# Fitting a helical minibinder to a DUF732 domain

A surface that mixes small hydrophobic side chains with charged ones poses a double problem: a binder must cover the greasy parts without stranding the charges beside them. The DUF732 domain-containing protein of *Epidermidibacterium keratini* presented such a site, formed mostly by helices. All structures and binding outcomes described here were predicted by computation, not measured.

Target sequence: MKKFAAAALVVAPMMLLAGCSKPSQDELHKSLVDDAEAQGAPPEVATAFADCAAPKLYEELSASSLNTIVENGLGPDTKVSEDDKKAGDKIVADCVTEAGG

Starting design, 76 residues: PLKKLKKLLKKLKSLKPKKISKKVATTIFQTTNIVNIFNNSDEEDEEEREKIIKKAEKALEKALKEVKKLLKEEQN

Structure prediction before any mutation:
Amino acid sequence: MKKFAAAALVVAPMMLLAGCSKPSQDELHKSLVDDAEAQGAPPEVATAFADCAAPKLYEELSASSLNTIVENGLGPDTKVSEDDKKAGDKIVADCVTEAGG
Amino acid sequence: PLKKLKKLLKKLKSLKPKKISKKVATTIFQTTNIVNIFNNSDEEDEEEREKIIKKAEKALEKALKEVKKLLKEEQN
């Protein structure tokens, strides 16, 4: 009787991942590329921006803020903590400057 | 300093060039983000902020010159 395999799907609700698990770096990178392209950046510039910003944001921002950015994008309405907003704005400013260069 | 940057960005966007170079598109992307960030936040590092703004102003002035040159060529 090996019906226990069906019970393996009673894993923790995925909606409780906020604050406990970060998005993958690939998910963050893709979100940043998409946001930059939506602003009119050429694909190679969007990729350069994401290459700069993704690892920095990944290391400095909380998992909650990273998930919010991935879900909602980087924008003025993106709700993150005040400390994470300051850090993220600095990283974005630095990386848009570097990507153009 | 931010006021001049906003004016230049607005002027460049109002030209609506269909045939811009990747360099001009990059400049618009960079400057739009810089304006949004510095317009909405108080940066305590005024020297770093001013350095970034001045670099962006130079890039926008170059981009504006390039777009005006392209528009003159299309008139002919």
């Amino acid at each position: 009787m090996k019906k226990f395999a069906a019970a393996a799907l009673v894993v923790a609700p995925m909606m409780l991942l906020a604050g406990c698990s970060k998005p993958s770096q690939d998910e963050l990178h893709k979100s940043l590329v998409d946001d930059a392209e939506a602003q009119g950046a050429p694909p190679e510039v969007a990729t350069a921006f994401a290459d700069c910003a993704a690892p920095k944001l990944y290391e400095e921002l909380s998992a909650s803020s990273l998930n919010t950015i991935v879900e909602n994008g980087l924008g003025p309405d993106t709700k993150v903590s005040e400390d994470d907003k300051k850090a993220g704005d600095k990283i974005v400013a630095d990386c848009v400057t570097e990507a153009g260069g | 300093p931010l006021k001049k940057l906003k004016k230049l960005l607005k002027k460049l966007k109002s030209l609506k060039p269909k045939k811009i170079s990747k360099k001009v598109a990059t400049t618009i992307f960079q400057t739009t983000n810089i304006v949004n960030i510095f317009n909405n936040s108080d940066e305590e590092d005024e020297e770093e902020r001013e350095k970034i703004i001045k670099k962006a102003e130079k890039a926008l002035e170059k981009a504006l010159k390039e777009v005006k040159k392209l528009l003159k060529e299309e008139q002919n």

In the starting model, the binder's second helix supplied most of the interface. Its F29 lay among target A36, Q39, A41, V45, F49 and V96, while its K22 formed a salt bridge with target E44. On the third helix, binder E48 sat near the like charge of target D94.

A script chose the substitutions, which all refer to the binder. Each mutant was built from the running best, initially the starting design, and compared with it.

## K22Y and E48D

K22Y with E48D was a probable impairment to binding. The mutant could not be placed on the target with confidence, so its contacts were unknown. Tyrosine could not reproduce the lysine's salt bridge to target E44, and aspartate retained the negative charge that had lain near target D94. Either might have mattered. The starting design remained the running best.

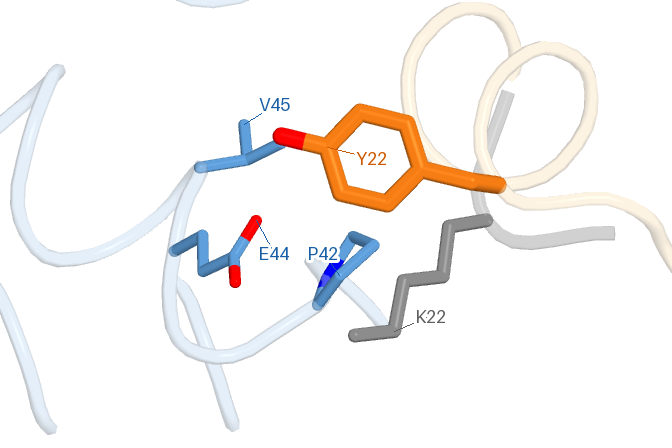
K22Y near target P42, E44 and V45, with the old side chain gray, the new one orange and target residues blue. In every panel, a dashed line is a polar contact in that particular model; only those that persist from model to model count as bonds in the text.

## Q30I, N33F and I37D

The predicted effect of Q30I, N33F and I37D was strongly unfavorable, and again no reliable pose emerged. Binder Q30 had hydrogen-bonded to the backbone of target V96 and T97, and binder N33 to target Q39. Neither replacement side chain could form such bonds. I37D also put a charge where isoleucine had met target D89, V92 and A93, plausibly inviting repulsion. All three were discarded.

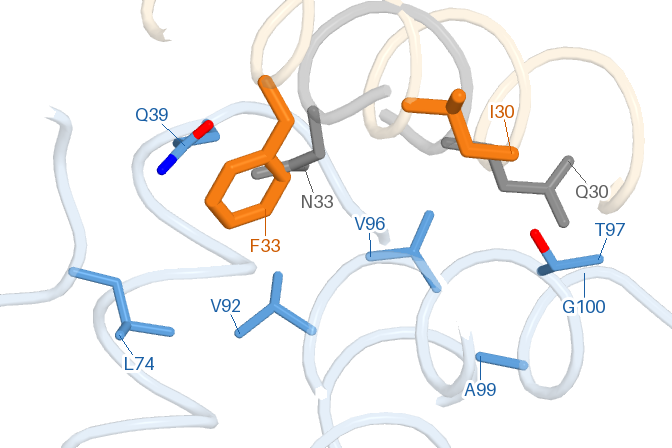
N33F and Q30I near target Q39, L74, V92, V96 and T97.

## I34L and E44W

For I34L and E44W, the prediction was favorable. On the second helix, isoleucine had only grazed target V96 and T97, whereas leucine settled against A93 and V96. The binder's loop residue E44 had lacked a steady partner, but tryptophan lay against target D89, K90 and A93. Binder E48 also gained a salt bridge to target K90.

Both substitutions appeared to cover more surface, although their contributions could not be separated. This mutant became the running best.

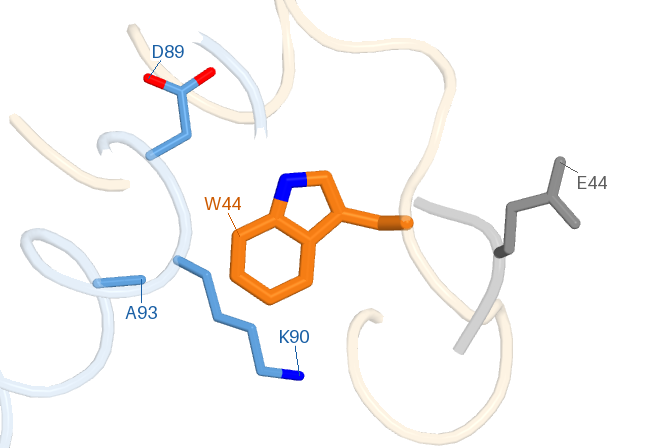
E44W beside target D89, K90 and A93.

## T26I, I37Q and S41E

T26I, I37Q and S41E together probably caused a severe impairment, and left no trustworthy model of the complex. Binder T26 had rested on target V45, and binder S41 had brushed target D89. Glutamine may have suited target V92 and A93 less well than isoleucine did, while the new glutamate may have been repelled by D89. None was kept.

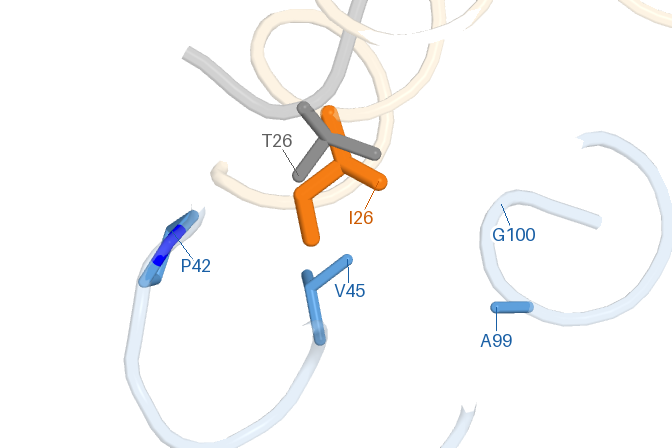
T26I near target P42, V45, A99 and G100.

## T26Y, Q30S and K55Q

The computed effect of T26Y, Q30S and K55Q on binding was unfavorable. Tyrosine reached beyond target V45 to A48, F49, A99 and G100, and hydrogen-bonded to the backbone of C95. Serine preserved the glutamine's bond to the target V96 backbone, and binder Q55 bonded to target T97, which lysine had scarcely reached.

Although binder N33 lost its packing against target V96, these contacts did not readily explain the decline. The running best was unchanged.

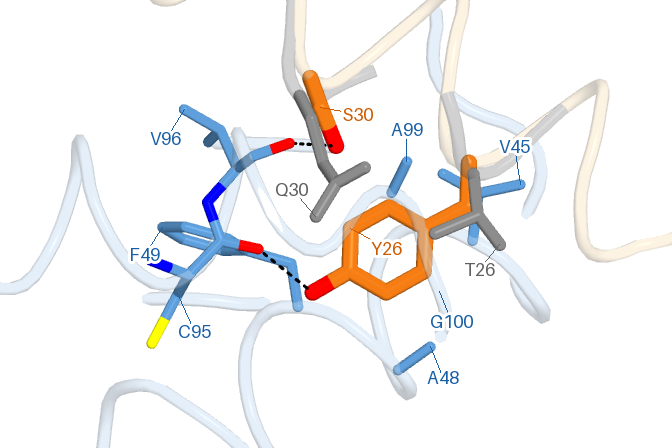
T26Y and Q30S near target V45, F49, C95 and V96, with the old binder laid onto the new pose.

## N33Y and E48W

N33Y with E48W came out as favorable in the prediction. Asparagine had bonded to target Q39 and touched V96. The longer tyrosine contacted Q39, F49, V92 and V96 and hydrogen-bonded to the backbone of target D35.

At binder position 48, tryptophan gave up the salt bridge to target K90 but covered K90, A93 and D94, and a hydrogen bond to D94 replaced the like-charge pairing. An indole suits such surroundings because it combines a broad nonpolar face with an NH donor. Nearby, binder E43 and W44 engaged target K86, and binder I52 met target T97. The pair entered the running best with the credit shared.

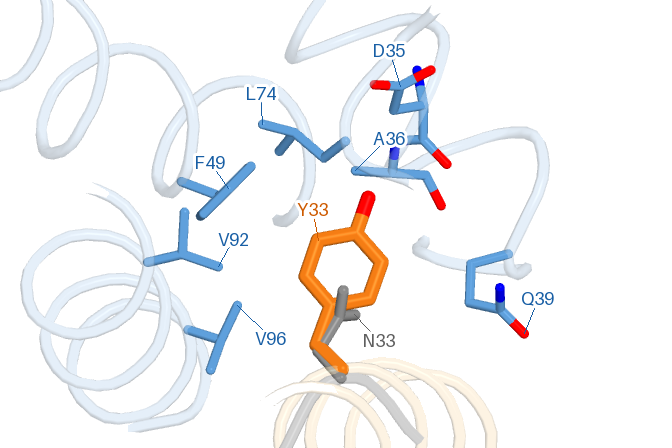
N33Y among target D35, Q39, F49, V92 and V96.

## Y33E and L34M

Y33E and L34M were a probable impairment. Glutamate bonded to target Q39 and still touched V96, but lost the tyrosine's contacts with F49, V92 and the D35 backbone. Methionine kept target V96 while exchanging A93 for T97. Reduced hydrophobic coverage, perhaps compounded by an acid near target D35, offered a reasonable explanation. Binder Y33 and L34 stayed.

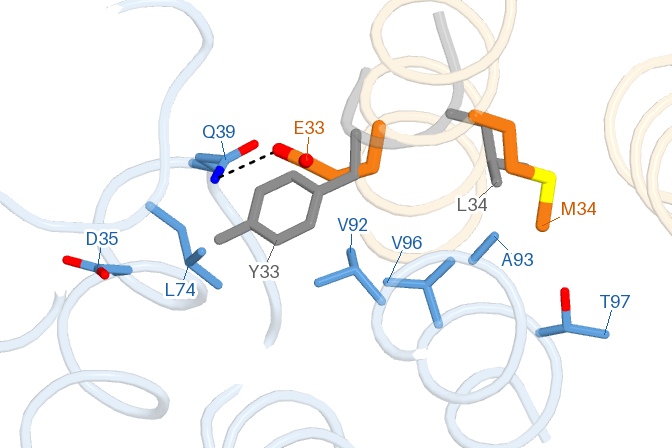
Y33E and L34M near target D35, Q39, A93, V96 and T97.

## T32D and W48T

The modelled effect of T32D and W48T was strongly unfavorable. Binder position 32 only skimmed target Q39 with either side chain. At position 48, however, threonine held none of the tryptophan's contacts with target K90, A93 and D94. The hydrogen bonds from binder Y33 to target D35 and from binder E43 to target K86 also disappeared. Losing the indole seemed the likelier cause, and neither substitution was retained.

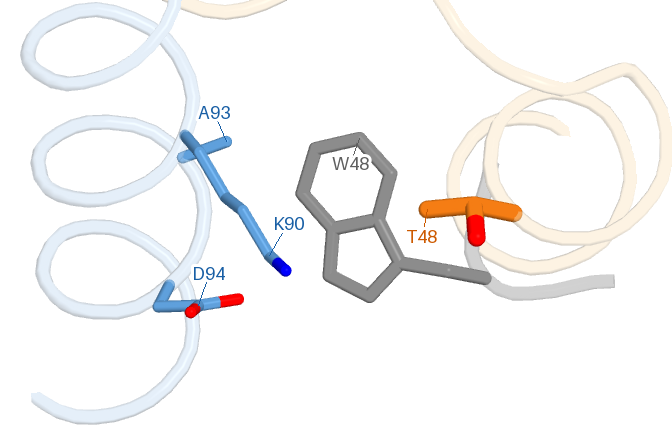
W48T beside target K90, A93 and D94.

## F29L and I37V

For F29L and I37V, the prediction was markedly unfavorable. Leucine touched only target Q39 and G40, abandoning the hydrophobic cluster that had surrounded phenylalanine. Valine kept target D89 but lost V92 and A93, and the salt bridge from binder K22 to target E44 broke. Both replacements were hydrophobic but smaller, suggesting that size and shape mattered as well. The mutant was set aside.

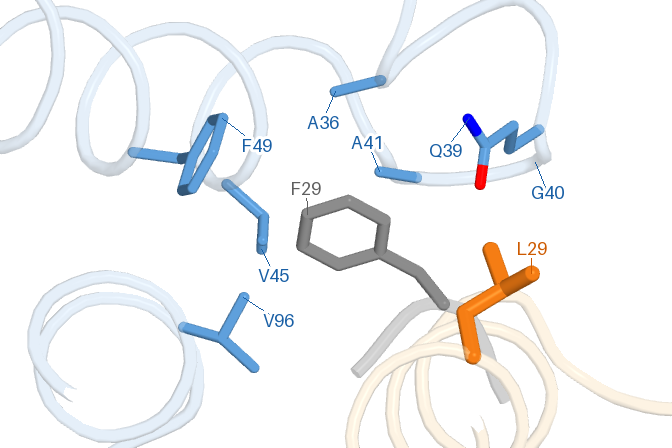
F29L near target A36, Q39, G40, V45, F49 and V96.

## A25L, Y33R and N40A

A25L, Y33R and N40A together gave a probable improvement. Arginine replaced the tyrosine's backbone hydrogen bond with a salt bridge to target D35, and lay against F49, L74 and V96. Its long aliphatic stem and charged tip seemed well matched to a hydrophobic patch bordered by an acid.

Leucine met target P42, as alanine had, while binder position 40 lost only glancing contacts with target P76 and K85. Binder F29 no longer reached target F49. No substitution was tested alone, and all three passed into the running best.

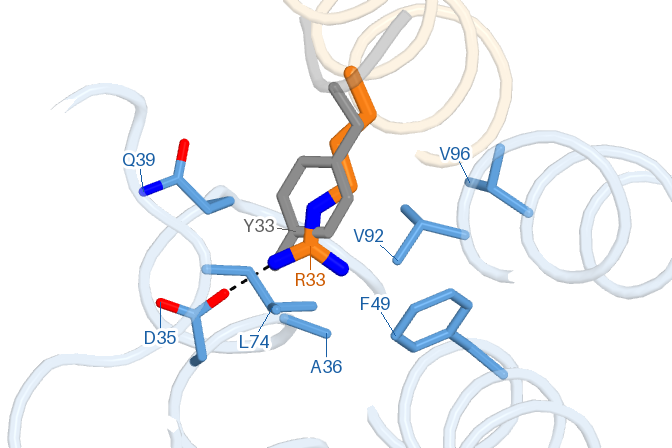
Y33R among target D35, F49, L74 and V96.

## F29Y and W48E

F29Y and W48E had a strongly unfavorable predicted effect. Tyrosine kept the same target neighbors as phenylalanine, though its hydroxyl might have carried a cost. Glutamate restored the salt bridge to target K90 but also the like-charge pairing with D94. The binder's contacts from W44 to target K86 and from I52 to target T97 were lost. The contacts pointed mainly to position 48, and both substitutions were dropped.

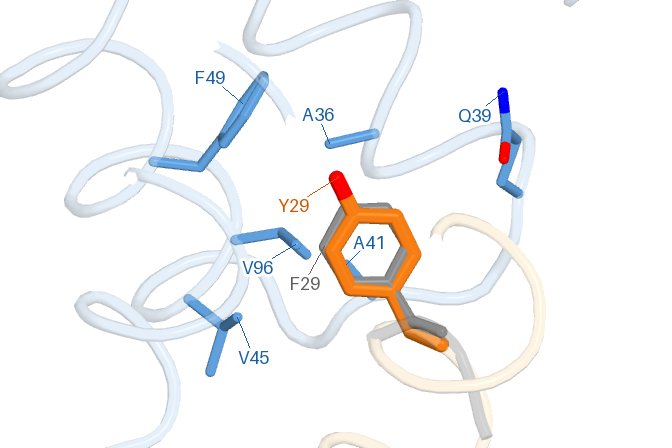
F29Y among target A36, Q39, A41, V45 and V96.

## W48E and K51R

W48E with K51R was also predicted to be very unfavorable. Binder position 51 had no steady partner as lysine or arginine. Glutamate again lay near target D94, this time without a salt bridge, and the same neighboring contacts with target K86 and T97 vanished. This near-isolation of W48E suggested that the tryptophan also helped seat the residues around it. The running best stood.

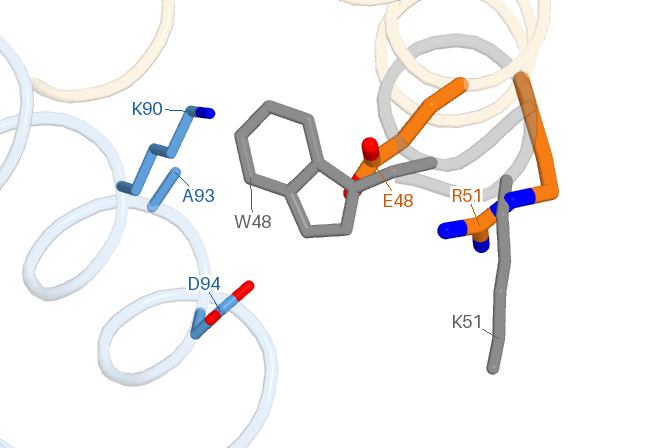
W48E and K51R near target K90, A93 and D94.

## T26I, F29I and I52V

T26I, F29I and I52V amounted to a probable large impairment. Binder I29 touched only target G40, leaving the ring's former site much as leucine had. Binder I26 kept target V45 but traded G100 for P42, and valine at position 52 only grazed target T97. A new salt bridge from binder K55 to target E98 evidently did not compensate. Nothing was carried forward.

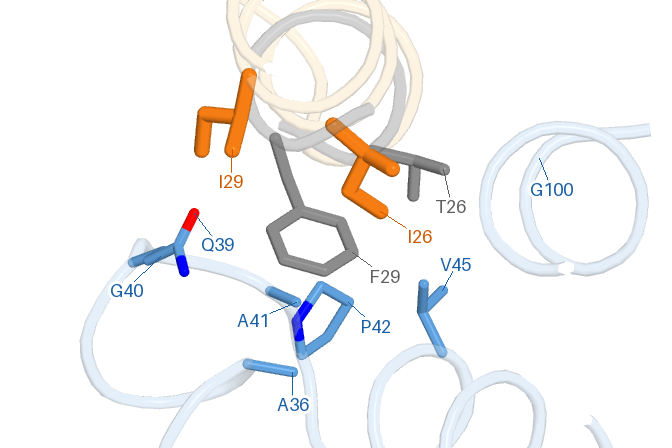
F29I and T26I near target A36, Q39, G40, P42, V45 and G100.

## T26I and W48Y

The computed effect of T26I and W48Y was sharply unfavorable. Isoleucine retained the threonine's contacts with target V45 and G100. Tyrosine still hydrogen-bonded to target D94 but lost the packing across K90, A93 and D94, and binder W44 slipped from target K86. The hydrogen bond alone therefore seemed insufficient, although T26I, present only in poorly performing mutants, could have contributed. Both were rejected.

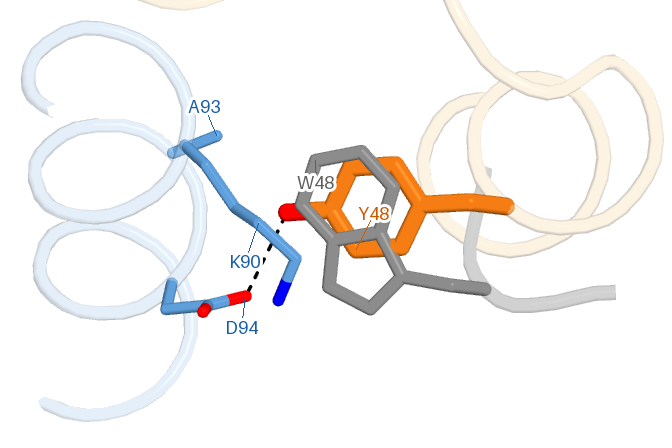
W48Y beside target K90, A93 and D94.

## L25N and W44Y

For L25N and W44Y, the modelled outcome was unfavorable. Asparagine barely reached target P42, which leucine had covered. In the binder's loop, tyrosine only brushed target K86 and D89 and lost K90. Each substitution reduced nonpolar contact, so either could have accounted for the decline. Binder L25 and W44 were kept.

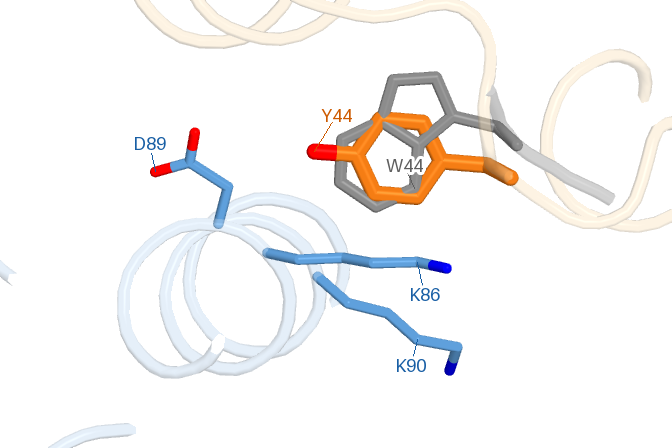
W44Y beside target K86, D89 and K90.

## L34I, W48I and K55A

L34I, W48I and K55A probably impaired binding greatly. Binder I34 lost target A93 and only skimmed V96, while alanine at position 55 gave up a marginal contact with target T97. Binder I48 found no steady partner, and the contacts around target K86 weakened again. Hydrophobicity apparently could not replace the reach of the indole. The running best was retained.

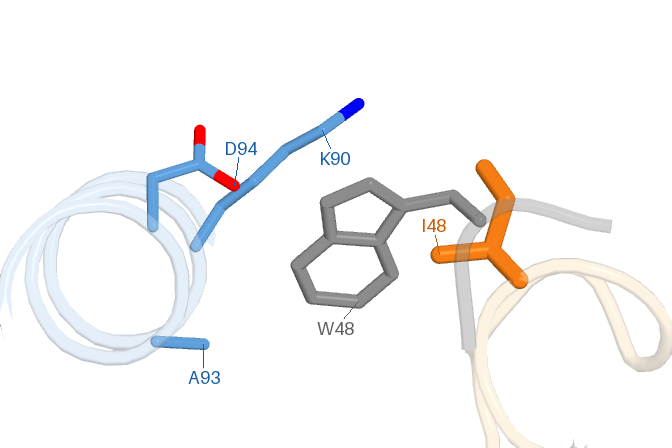
W48I beside target K90, A93 and D94.

## K22F and E43Q

The predicted effect of K22F and E43Q was strongly unfavorable. Phenylalanine lay against target P42, E44 and V45 but forfeited the lysine's salt bridge to E44. In the binder's loop, glutamine kept the backbone hydrogen bond to target K86 but lost the glutamate's salt bridge to it. Added packing apparently did not repay the lost charge pairing, and neither substitution was adopted.

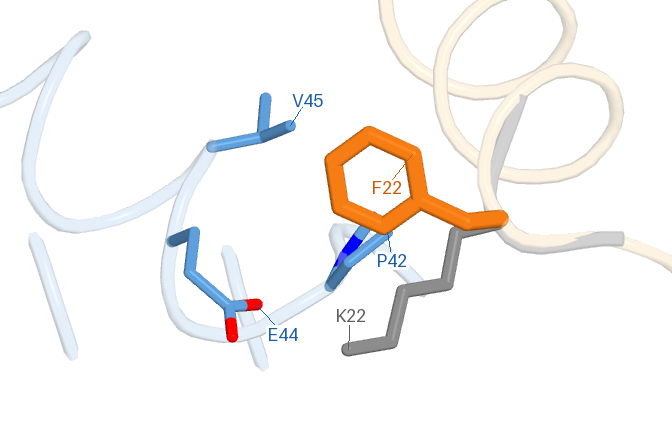
K22F beside target P42, E44 and V45.

## The final design

The best design overall was the mutant completed by A25L, Y33R and N40A. It differed from the start by A25L, N33R, I34L, N40A, E44W and E48W. Its predicted binding was far better, and its interface was modelled with confidence.

Final sequence: PLKKLKKLLKKLKSLKPKKISKKVLTTIFQTTRLVNIFNASDEWDEEWREKIIKKAEKALEKALKEVKKLLKEEQN

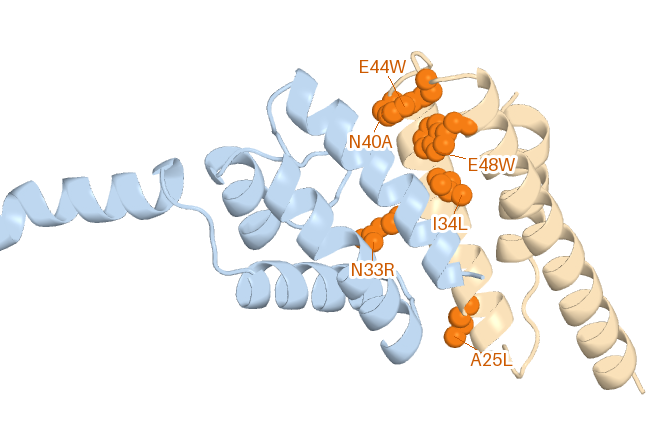
The final complex, with the target pale blue, the binder pale orange and side chains that differ from the start shown as orange spheres.

## What this target wants from a binder

Because substitutions came in groups, each preference was an inference. On the binder's second helix, the predictions favored phenylalanine at position 29, among target A36, A41, V45 and V96, supported by binder L25, L34 and I37. At binder position 33 they favored a long side chain, arginine or tyrosine, able to reach target F49 and offer a polar group to D35.

At the other end of the site, they favored tryptophan at binder position 44, against target K86, D89 and K90, and especially at position 48, across target K90, A93 and D94. Complementary charges flanked these contacts, with binder K22 pairing with target E44 and binder E43 with target K86.

The predictions argued against aliphatic replacements for binder F29, smaller side chains in place of either tryptophan, acids facing target D35, D89 or D94, and removal of the flanking salt bridges. They also gave no support to enlarging binder T26, even when doing so added contacts.